Student: The target is the prolyl 4-hydroxylase alpha subunit Fe(2+) 2OG dioxygenase domain-containing protein from a marine metagenome, possibly just one domain of it.

Target: MINDNFLDIESFHKIQTKLLSEDIHWFYHNYTDNIYQDNNQFYFGHHFYELNRWTSPFAEILEPLLLKIKPVCIHSIRANLMARTNEIAESDFHSDLKEFIPDEDRLSQWTTAIFYINTNNGYTKLSDGTIVESKSNRLLTMSSNIEHLGTTCTDQKRRVVINLNYYL

Starting nanobody, numbered sequentially: EVQLVESGGGQVETGGSLRLSCQASGSTSSISFMAWFRQRPGKEREFVATIFLDIGDTTYGSSVKGRFTISRDNAKSTVYLQMNSLKPEDTAVYYCYAFQGLRYSWGQGTQVTVSS

Computed backbone of the complex, before any changes:
């Protein structure tokens, strides 16, 4: 499900400005844990919530987003930053909660959401081939059993999203 | 609700030190982290330091790392900011902050003035 202009412009700009600023810390991650090391992709992450803990001094910026979503339980919230590449690079298909909730019926009751921070030519691809373009202030929601991948972009310095996993 | 009371602000020479304190009262058992922010003249409020009360991890703003240290009283909901090697650029109102999920509290602030 796609919701454009999800937050009012003032609330959205507060989130966007913080995530695109020099004030926030980003941690380097490799995409691959493949023993053959044939993937050249990486990304940067900033965790707001994981392992039943708030983990960012900037968690306050999430307030308007979470007040509108109204989750009953939060599994994880992480911002992802993918640096520009010369050609769009796709990651591998995955579902965020699979290794934590292996029962497909229970997994399908959870929500995975992607909140897009900046407009760019990168996208999210769903396992059925659906393409969701990166557009500022867009919320994509899906059942957590749906596999998806993200991409880099070529037309901006970086692609930034907030990835959320929660229960309604 | 949590109430925050800062103390320890004042005037100090360049290169000097100050120690700020923040005491939290009220429903303090639910505090996830406490932090210091500051507001320099004509600037927006900026992050200084945080301490996560469950495991004791700390993080710092880039402009203060290596000079400032956040710490806590083991038995109390009190945090400290030890400010060393102070510069005129550190002149600001310093605010204590406490986060309890989507509830948060700010102190009224304490003035720190670093003279040349």
């Amino acid at each position: 499900m796609i919701n454009d202009n999800f937050l009012d412009i003032e609330s959205f700009h507060k989130i966007q400005t913080k995530l695109l600023s020099e004030d926030i810390h980003w941690f380097y991650h490799n995409y691959t844990d493949n023993i053959y090391q044939d993937n050249n992709q990486f990304y940067f992450g900033h965790h707001f919530y994981e392992l039943n803990r708030w983990t960012s001094p900037f968690a306050e910026i999430l307030e308007p987003l979470l007040l509108k979503i109204k989750p009953v339980c939060i599994h994880s919230i992480r911002a992802n930053l993918m640096a520009r590449t010369n050609e769009i690079a796709e990651s591998d298909f995955h579902s965020d909660l699979k290794e934590f909730i292996p029962d497909e019926d229970r997994l399908s009751q959870w929500t995975t959401a992607i909140f897009y921070i900046n407009t760019n030519n990168g996208y999210t691809k769903l396992s059925d081939g659906t393409i969701v373009e990166s557009k500022s202030n867009r919320l994509l929601t899906m059942s957590s059993n749906i596999e998806h991948l993200g991409t880099t972009c070529t037309d901006q310095k970086r692609r930034v999203v907030i990835n959320l996993n929660y229960y309604l | 609700e949590v109430q925050l009371v800062e103390s320890g602000g004042g005037q100090v020479e360049t290169g000097g030190s100050l120690r700020l304190s923040c005491q939290a009262s009220g429903s303090t058992s639910s505090i996830s982290f406490m932090a210091w922010f500051r507001q320099r003249p004509g600037k927006e409020r900026e992050f200084v330091a945080t301490i996560f009360l469950d495991i004791g991890d700390t993080t710092y703003g880039s402009s203060v790392k290596g000079r400032f240290t956040i710490s806590r009283d083991n038995a109390k909901s009190t945090v400290y900011l030890q400010m060393n090697s102070l510069k005129p650029e550190d002149t600001a109102v310093y605010y204590c902050y406490a986060f309890q999920g989507l509830r948060y509290s700010w102190g009224q602030g304490t003035q720190v003035t670093v003279s040349s």

Where is the site?

Tutor: It centres on the target's loop from R53 to F58 and the helical stretch from A59 to L66. The structures and outcomes here are computed, and no affinity is measured. Each mutant is compared with the template, the best design so far.

Student: The binder's F33, in CDR1, rests against the target's S56 and P57. Hypothetically, would F33N make binding worse or better?

Tutor: Far worse, by prediction, with no reliable placement on the target. Small, polar asparagine probably cannot replace the broad nonpolar face that phenylalanine offers proline.

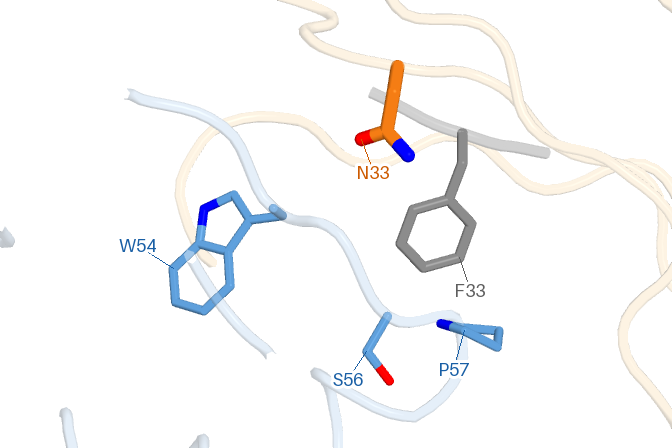
F33N beside W54, S56 and P57, with the old side chain gray, the new one orange and target residues blue. Only one of the repeated predictions is pictured each time, with dashes for its possible hydrogen bonds; the discussion ignores those that don't recur across predictions.

Student: The binder's D54, in CDR2, forms a salt bridge with the target's R53. Its Y104, in CDR3, lies against E60 and hydrogen-bonds to E63. Imagine D54S with Y104H. How would affinity compare?

Tutor: Predicted affinity is much lower, and the binding geometry becomes uncertain. Losing the charge or the larger ring could be responsible.

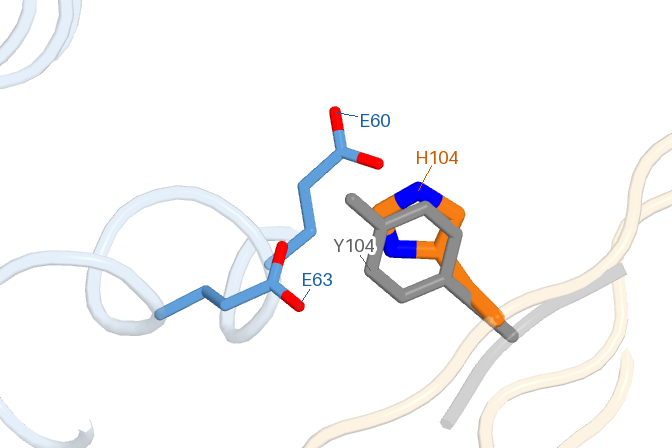
Y104H beside the target's E60 and E63.

Student: The binder's I55, in CDR2, also touches the target's R53. How does I55R with Y104F compare?

Tutor: It falls short in the predictions. The new arginine sits near R53, suggesting repulsion. F104 cannot hydrogen-bond to E63 and now touches the target's E63, L66 and L67. The binder's F33 also leaves S56 and P57, so the interface shifts, and neither substitution can be singled out.

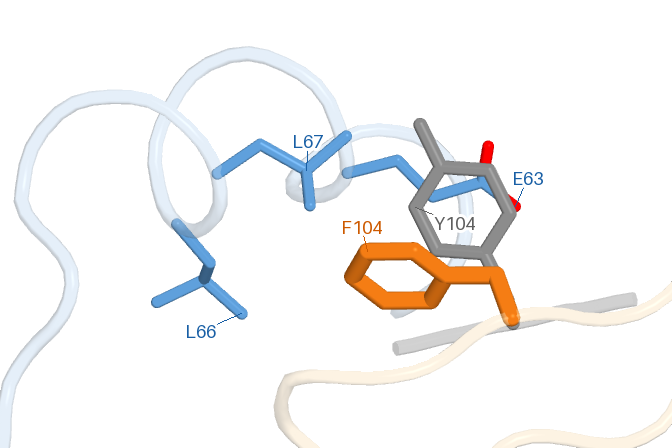
Y104F near the target's E63, L66 and L67, with the old binder overlaid on the new pose.

Student: Does F33L, at the contact with the target's S56 and P57, improve binding?

Tutor: No, predicted binding declines. Leucine keeps P57 but loses S56, as does the binder's F52. Being hydrophobic is apparently not enough here.

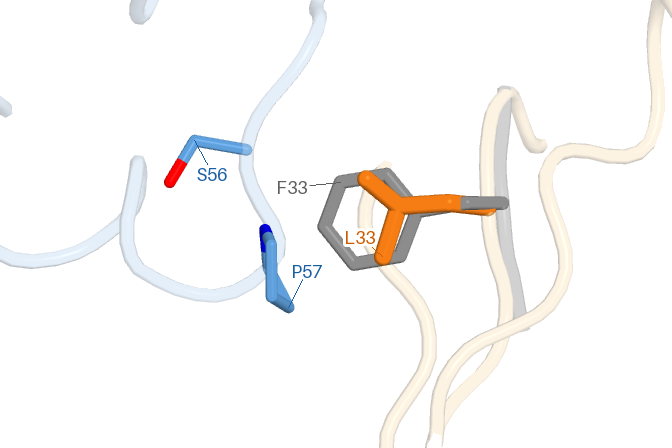
F33L beside the target's S56 and P57.

Student: The binder's G101, in CDR3, only grazes the target's W54. Would G101S with F33M make the binder better?

Tutor: Probably not; it looks worse. Methionine reaches the target's W54, S56 and P57, while serine stays marginal, and the binder's F52 again loses S56. A flexible chain may substitute poorly for a flat ring, though G101S could contribute.

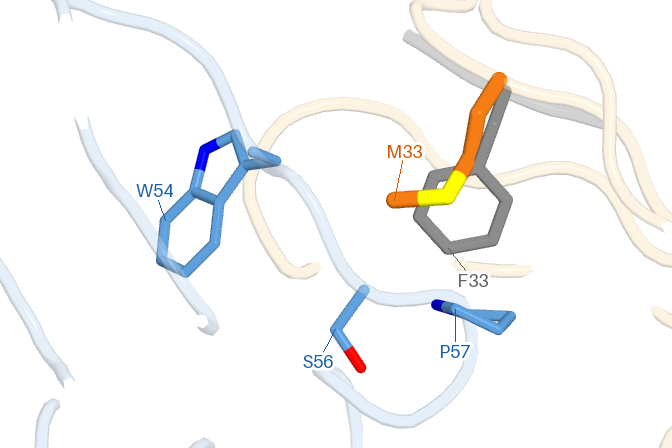
F33M beside the target's W54, S56 and P57.

Student: The binder's S32, in CDR1, touches the target's W54. Does S32N weaken binding?

Tutor: It is predicted to be about equivalent. Asparagine keeps that contact, so there seems to be room for a slightly larger polar residue.

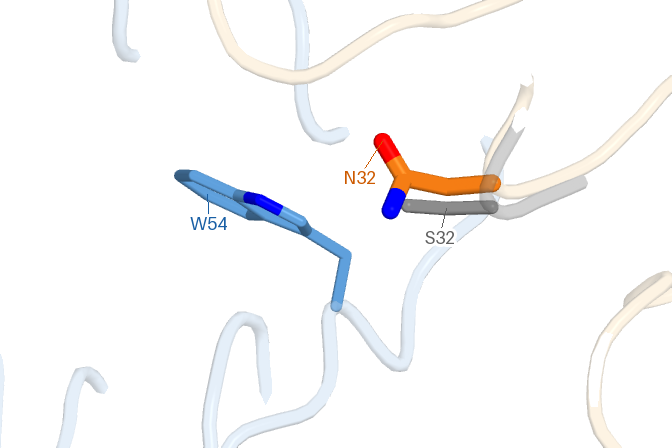
S32N beside the target's W54.

Student: The binder's Y97, in CDR3, hydrogen-bonds to the target's E60. Would Y97H, with F33V at the P57 contact, be worse or better?

Tutor: Far worse in the modelling, which finds no dependable pose. Both side chains are shorter and may no longer reach their partners.

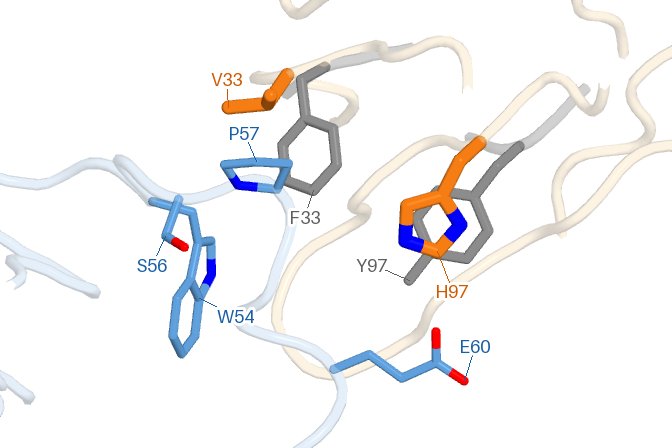
F33V and Y97H near the target's W54, S56, P57 and E60.

Student: The binder's I31 has no steady target contact, while its neighbour S32 meets W54. Imagine I31P with S32D. How would affinity compare?

Tutor: Predicted affinity is higher, and this mutant becomes the template. P31 still has no steady contact, D32 stays against the target's W54, and the binder's L102 now reaches W54 too. That contact also appears in the poorer F33L mutant, so it is no full explanation. Proline might stiffen CDR1, or aspartate might suit the nearby positive R53, but their effects are not separated.

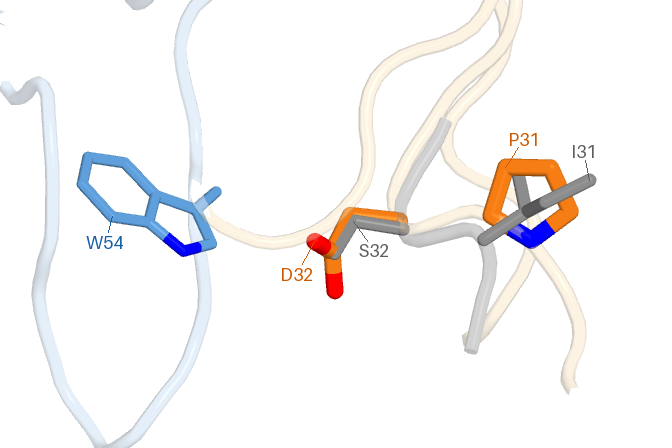
I31P and S32D near the target's W54.

Student: How does I55N, replacing the isoleucine against the target's R53, compare with this template?

Tutor: It matches it closely in the predictions. Asparagine hardly reaches R53, which suggests that isoleucine's contact contributes little.

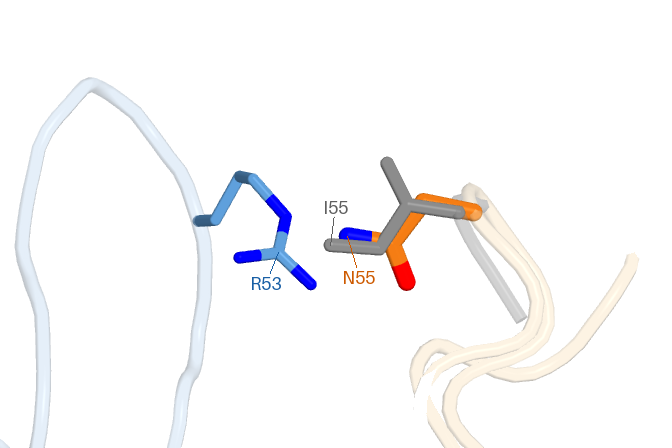
I55N beside the target's R53.

Student: Does Y104F alone, at the contact with the target's E60 and E63, improve binding?

Tutor: No, predicted binding is on a par. The ring still lies against both glutamates, so the hydrogen bond to E63 seems dispensable. This points toward I55R as the earlier pair's problem, although the template has since changed.

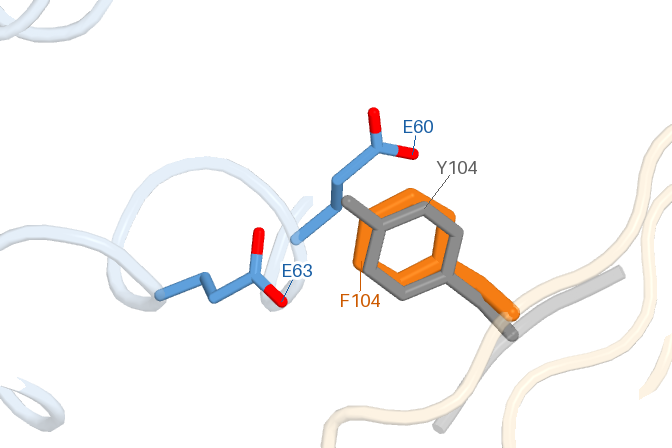
Y104F beside the target's E60 and E63.

Student: Would Y104H alone, against those same glutamates, make the binder better?

Tutor: Probably not; it looks far worse. Histidine only brushes them, and the binder's Y97 loses its hydrogen bond to E60. A larger, less polar ring seems to matter here. This substitution might suffice to explain the earlier decline with D54S.

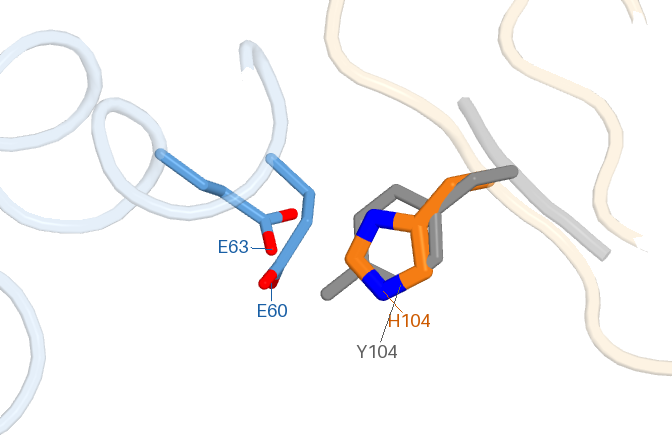
Y104H beside the target's E60 and E63.

Student: The binder's D32 meets the target's W54, and its I55 meets R53. Does D32S with I55E weaken binding?

Tutor: Yes, it is predicted to be much weaker. Yet serine keeps the W54 contact, and both E55 and the binder's D57 form salt bridges with R53. The contacts do not explain the drop. Crowding acids beside the binder's D54 may be costly, or losing D32 may matter.

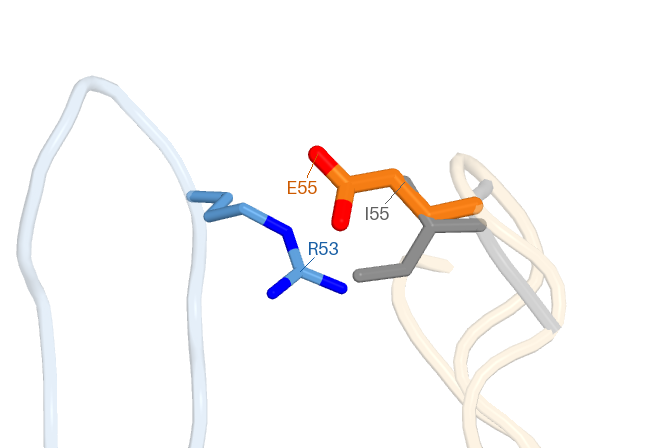
I55E beside the target's R53.

Student: The binder's Y97 touches and hydrogen-bonds to the target's E60, and its F99 lies against W54 and A59. Would Y97R with F99E be worse or better?

Tutor: Far worse, by prediction, with no trustworthy pose. Arginine could in principle pair with E60, but two aromatic rings are lost, and glutamate probably suits the nonpolar W54 and A59 poorly.

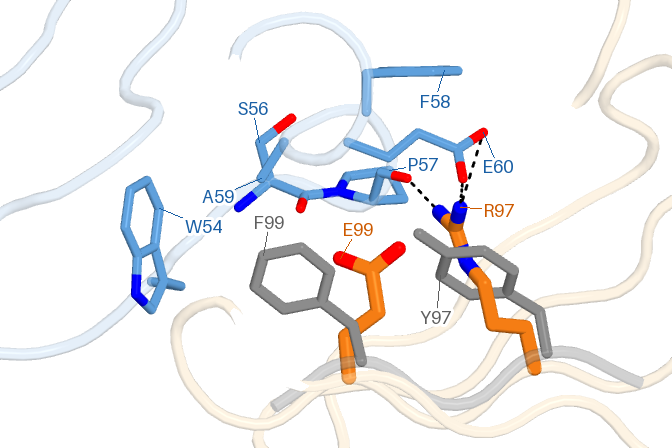
Y97R and F99E near the target's W54, P57, F58, A59 and E60.

Student: The binder's L102, in CDR3, spans the target's W54 and L66. Imagine L102V. How would affinity compare?

Tutor: Computed affinity is much lower, and no convincing complex emerges. Valine is shorter and branches nearer the backbone, so it may fail to bridge those hydrophobic residues.

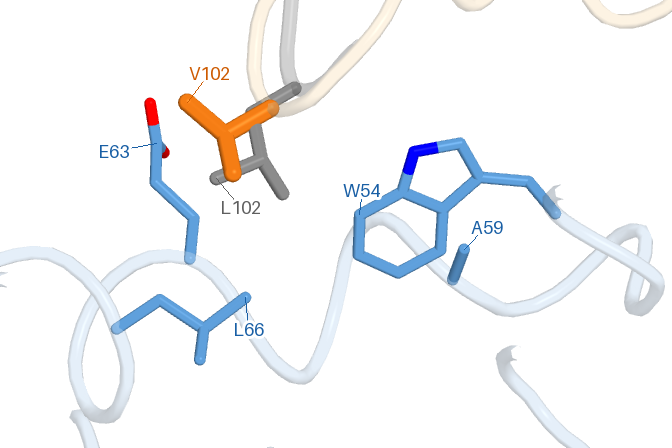
L102V near the target's W54, A59, E63 and L66.

Student: How does I55L, again at the contact with the target's R53, compare?

Tutor: It outperforms the template in the predictions and replaces it. Leucine keeps the R53 contact, and the binder's F52 gains W54. The binder's D54 lies less closely against R53 but keeps its salt bridge, while D57 adds one. That new bridge also appears in the poorer I55R and I55E mutants, so leucine's shape, perhaps helping CDR2 settle, may matter more.

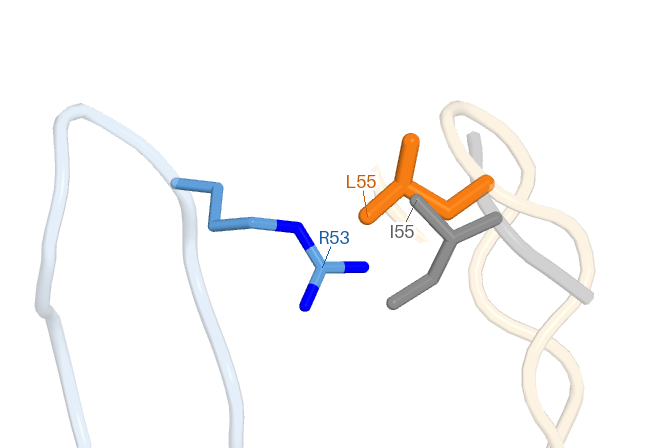
I55L beside the target's R53.

Student: The binder's F33 and its CDR2 residue T50 both touch the target's P57. Does F33Q with T50F improve binding?

Tutor: No, predicted binding declines sharply, leaving the pose unresolved. Glutamine removes the ring over P57, and a bulky phenylalanine at 50 may crowd it; either could be responsible.

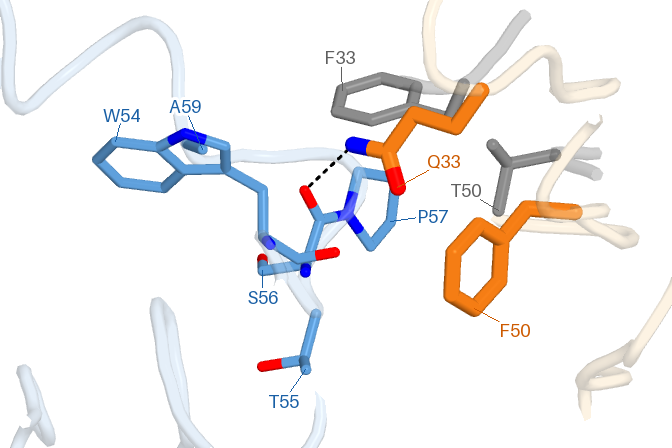
F33Q and T50F near the target's W54, T55, S56, P57 and A59.

Student: Which design is best overall?

Tutor: The one carrying I31P, S32D and I55L. It is predicted to bind far better than the start, with a confidently modelled interface.

Its sequence is: EVQLVESGGGQVETGGSLRLSCQASGSTSSPDFMAWFRQRPGKEREFVATIFLDLGDTTYGSSVKGRFTISRDNAKSTVYLQMNSLKPEDTAVYYCYAFQGLRYSWGQGTQVTVSS

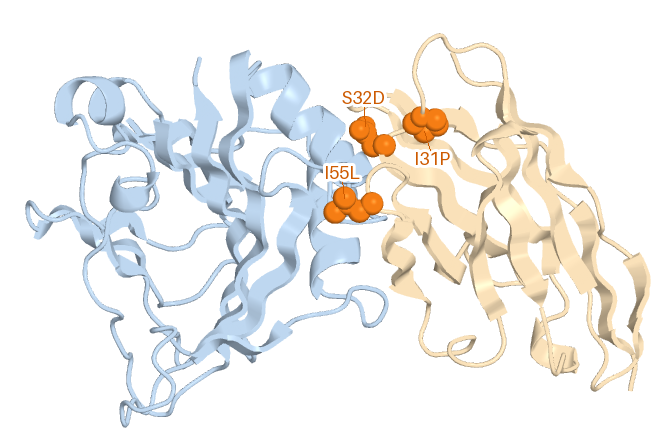
The final complex, with the target pale blue, the binder pale orange and side chains differing from the start as orange spheres.

Student: What does this target want from a binder?

Tutor: The predictions favor aromatic and hydrophobic cover over its loop and helix. On the binder, that means phenylalanine at 33 against the target's S56 and P57, leucine at 102 between W54 and L66, and tyrosine or phenylalanine at 104 along E60 and E63. The binder's F47 and F52 also cover the loop but are untested, while T50, Y97 and F99 are changed only in pairs, so their individual importance is uncertain.

Around the target's R53, the favored arrangement is the binder's D54 and D57 with leucine at 55. In CDR1, it is P31 together with D32. The predictions argue against replacing F33, shortening L102 or putting histidine at 104 and, less certainly, against either charge at 55, even one that adds a salt bridge.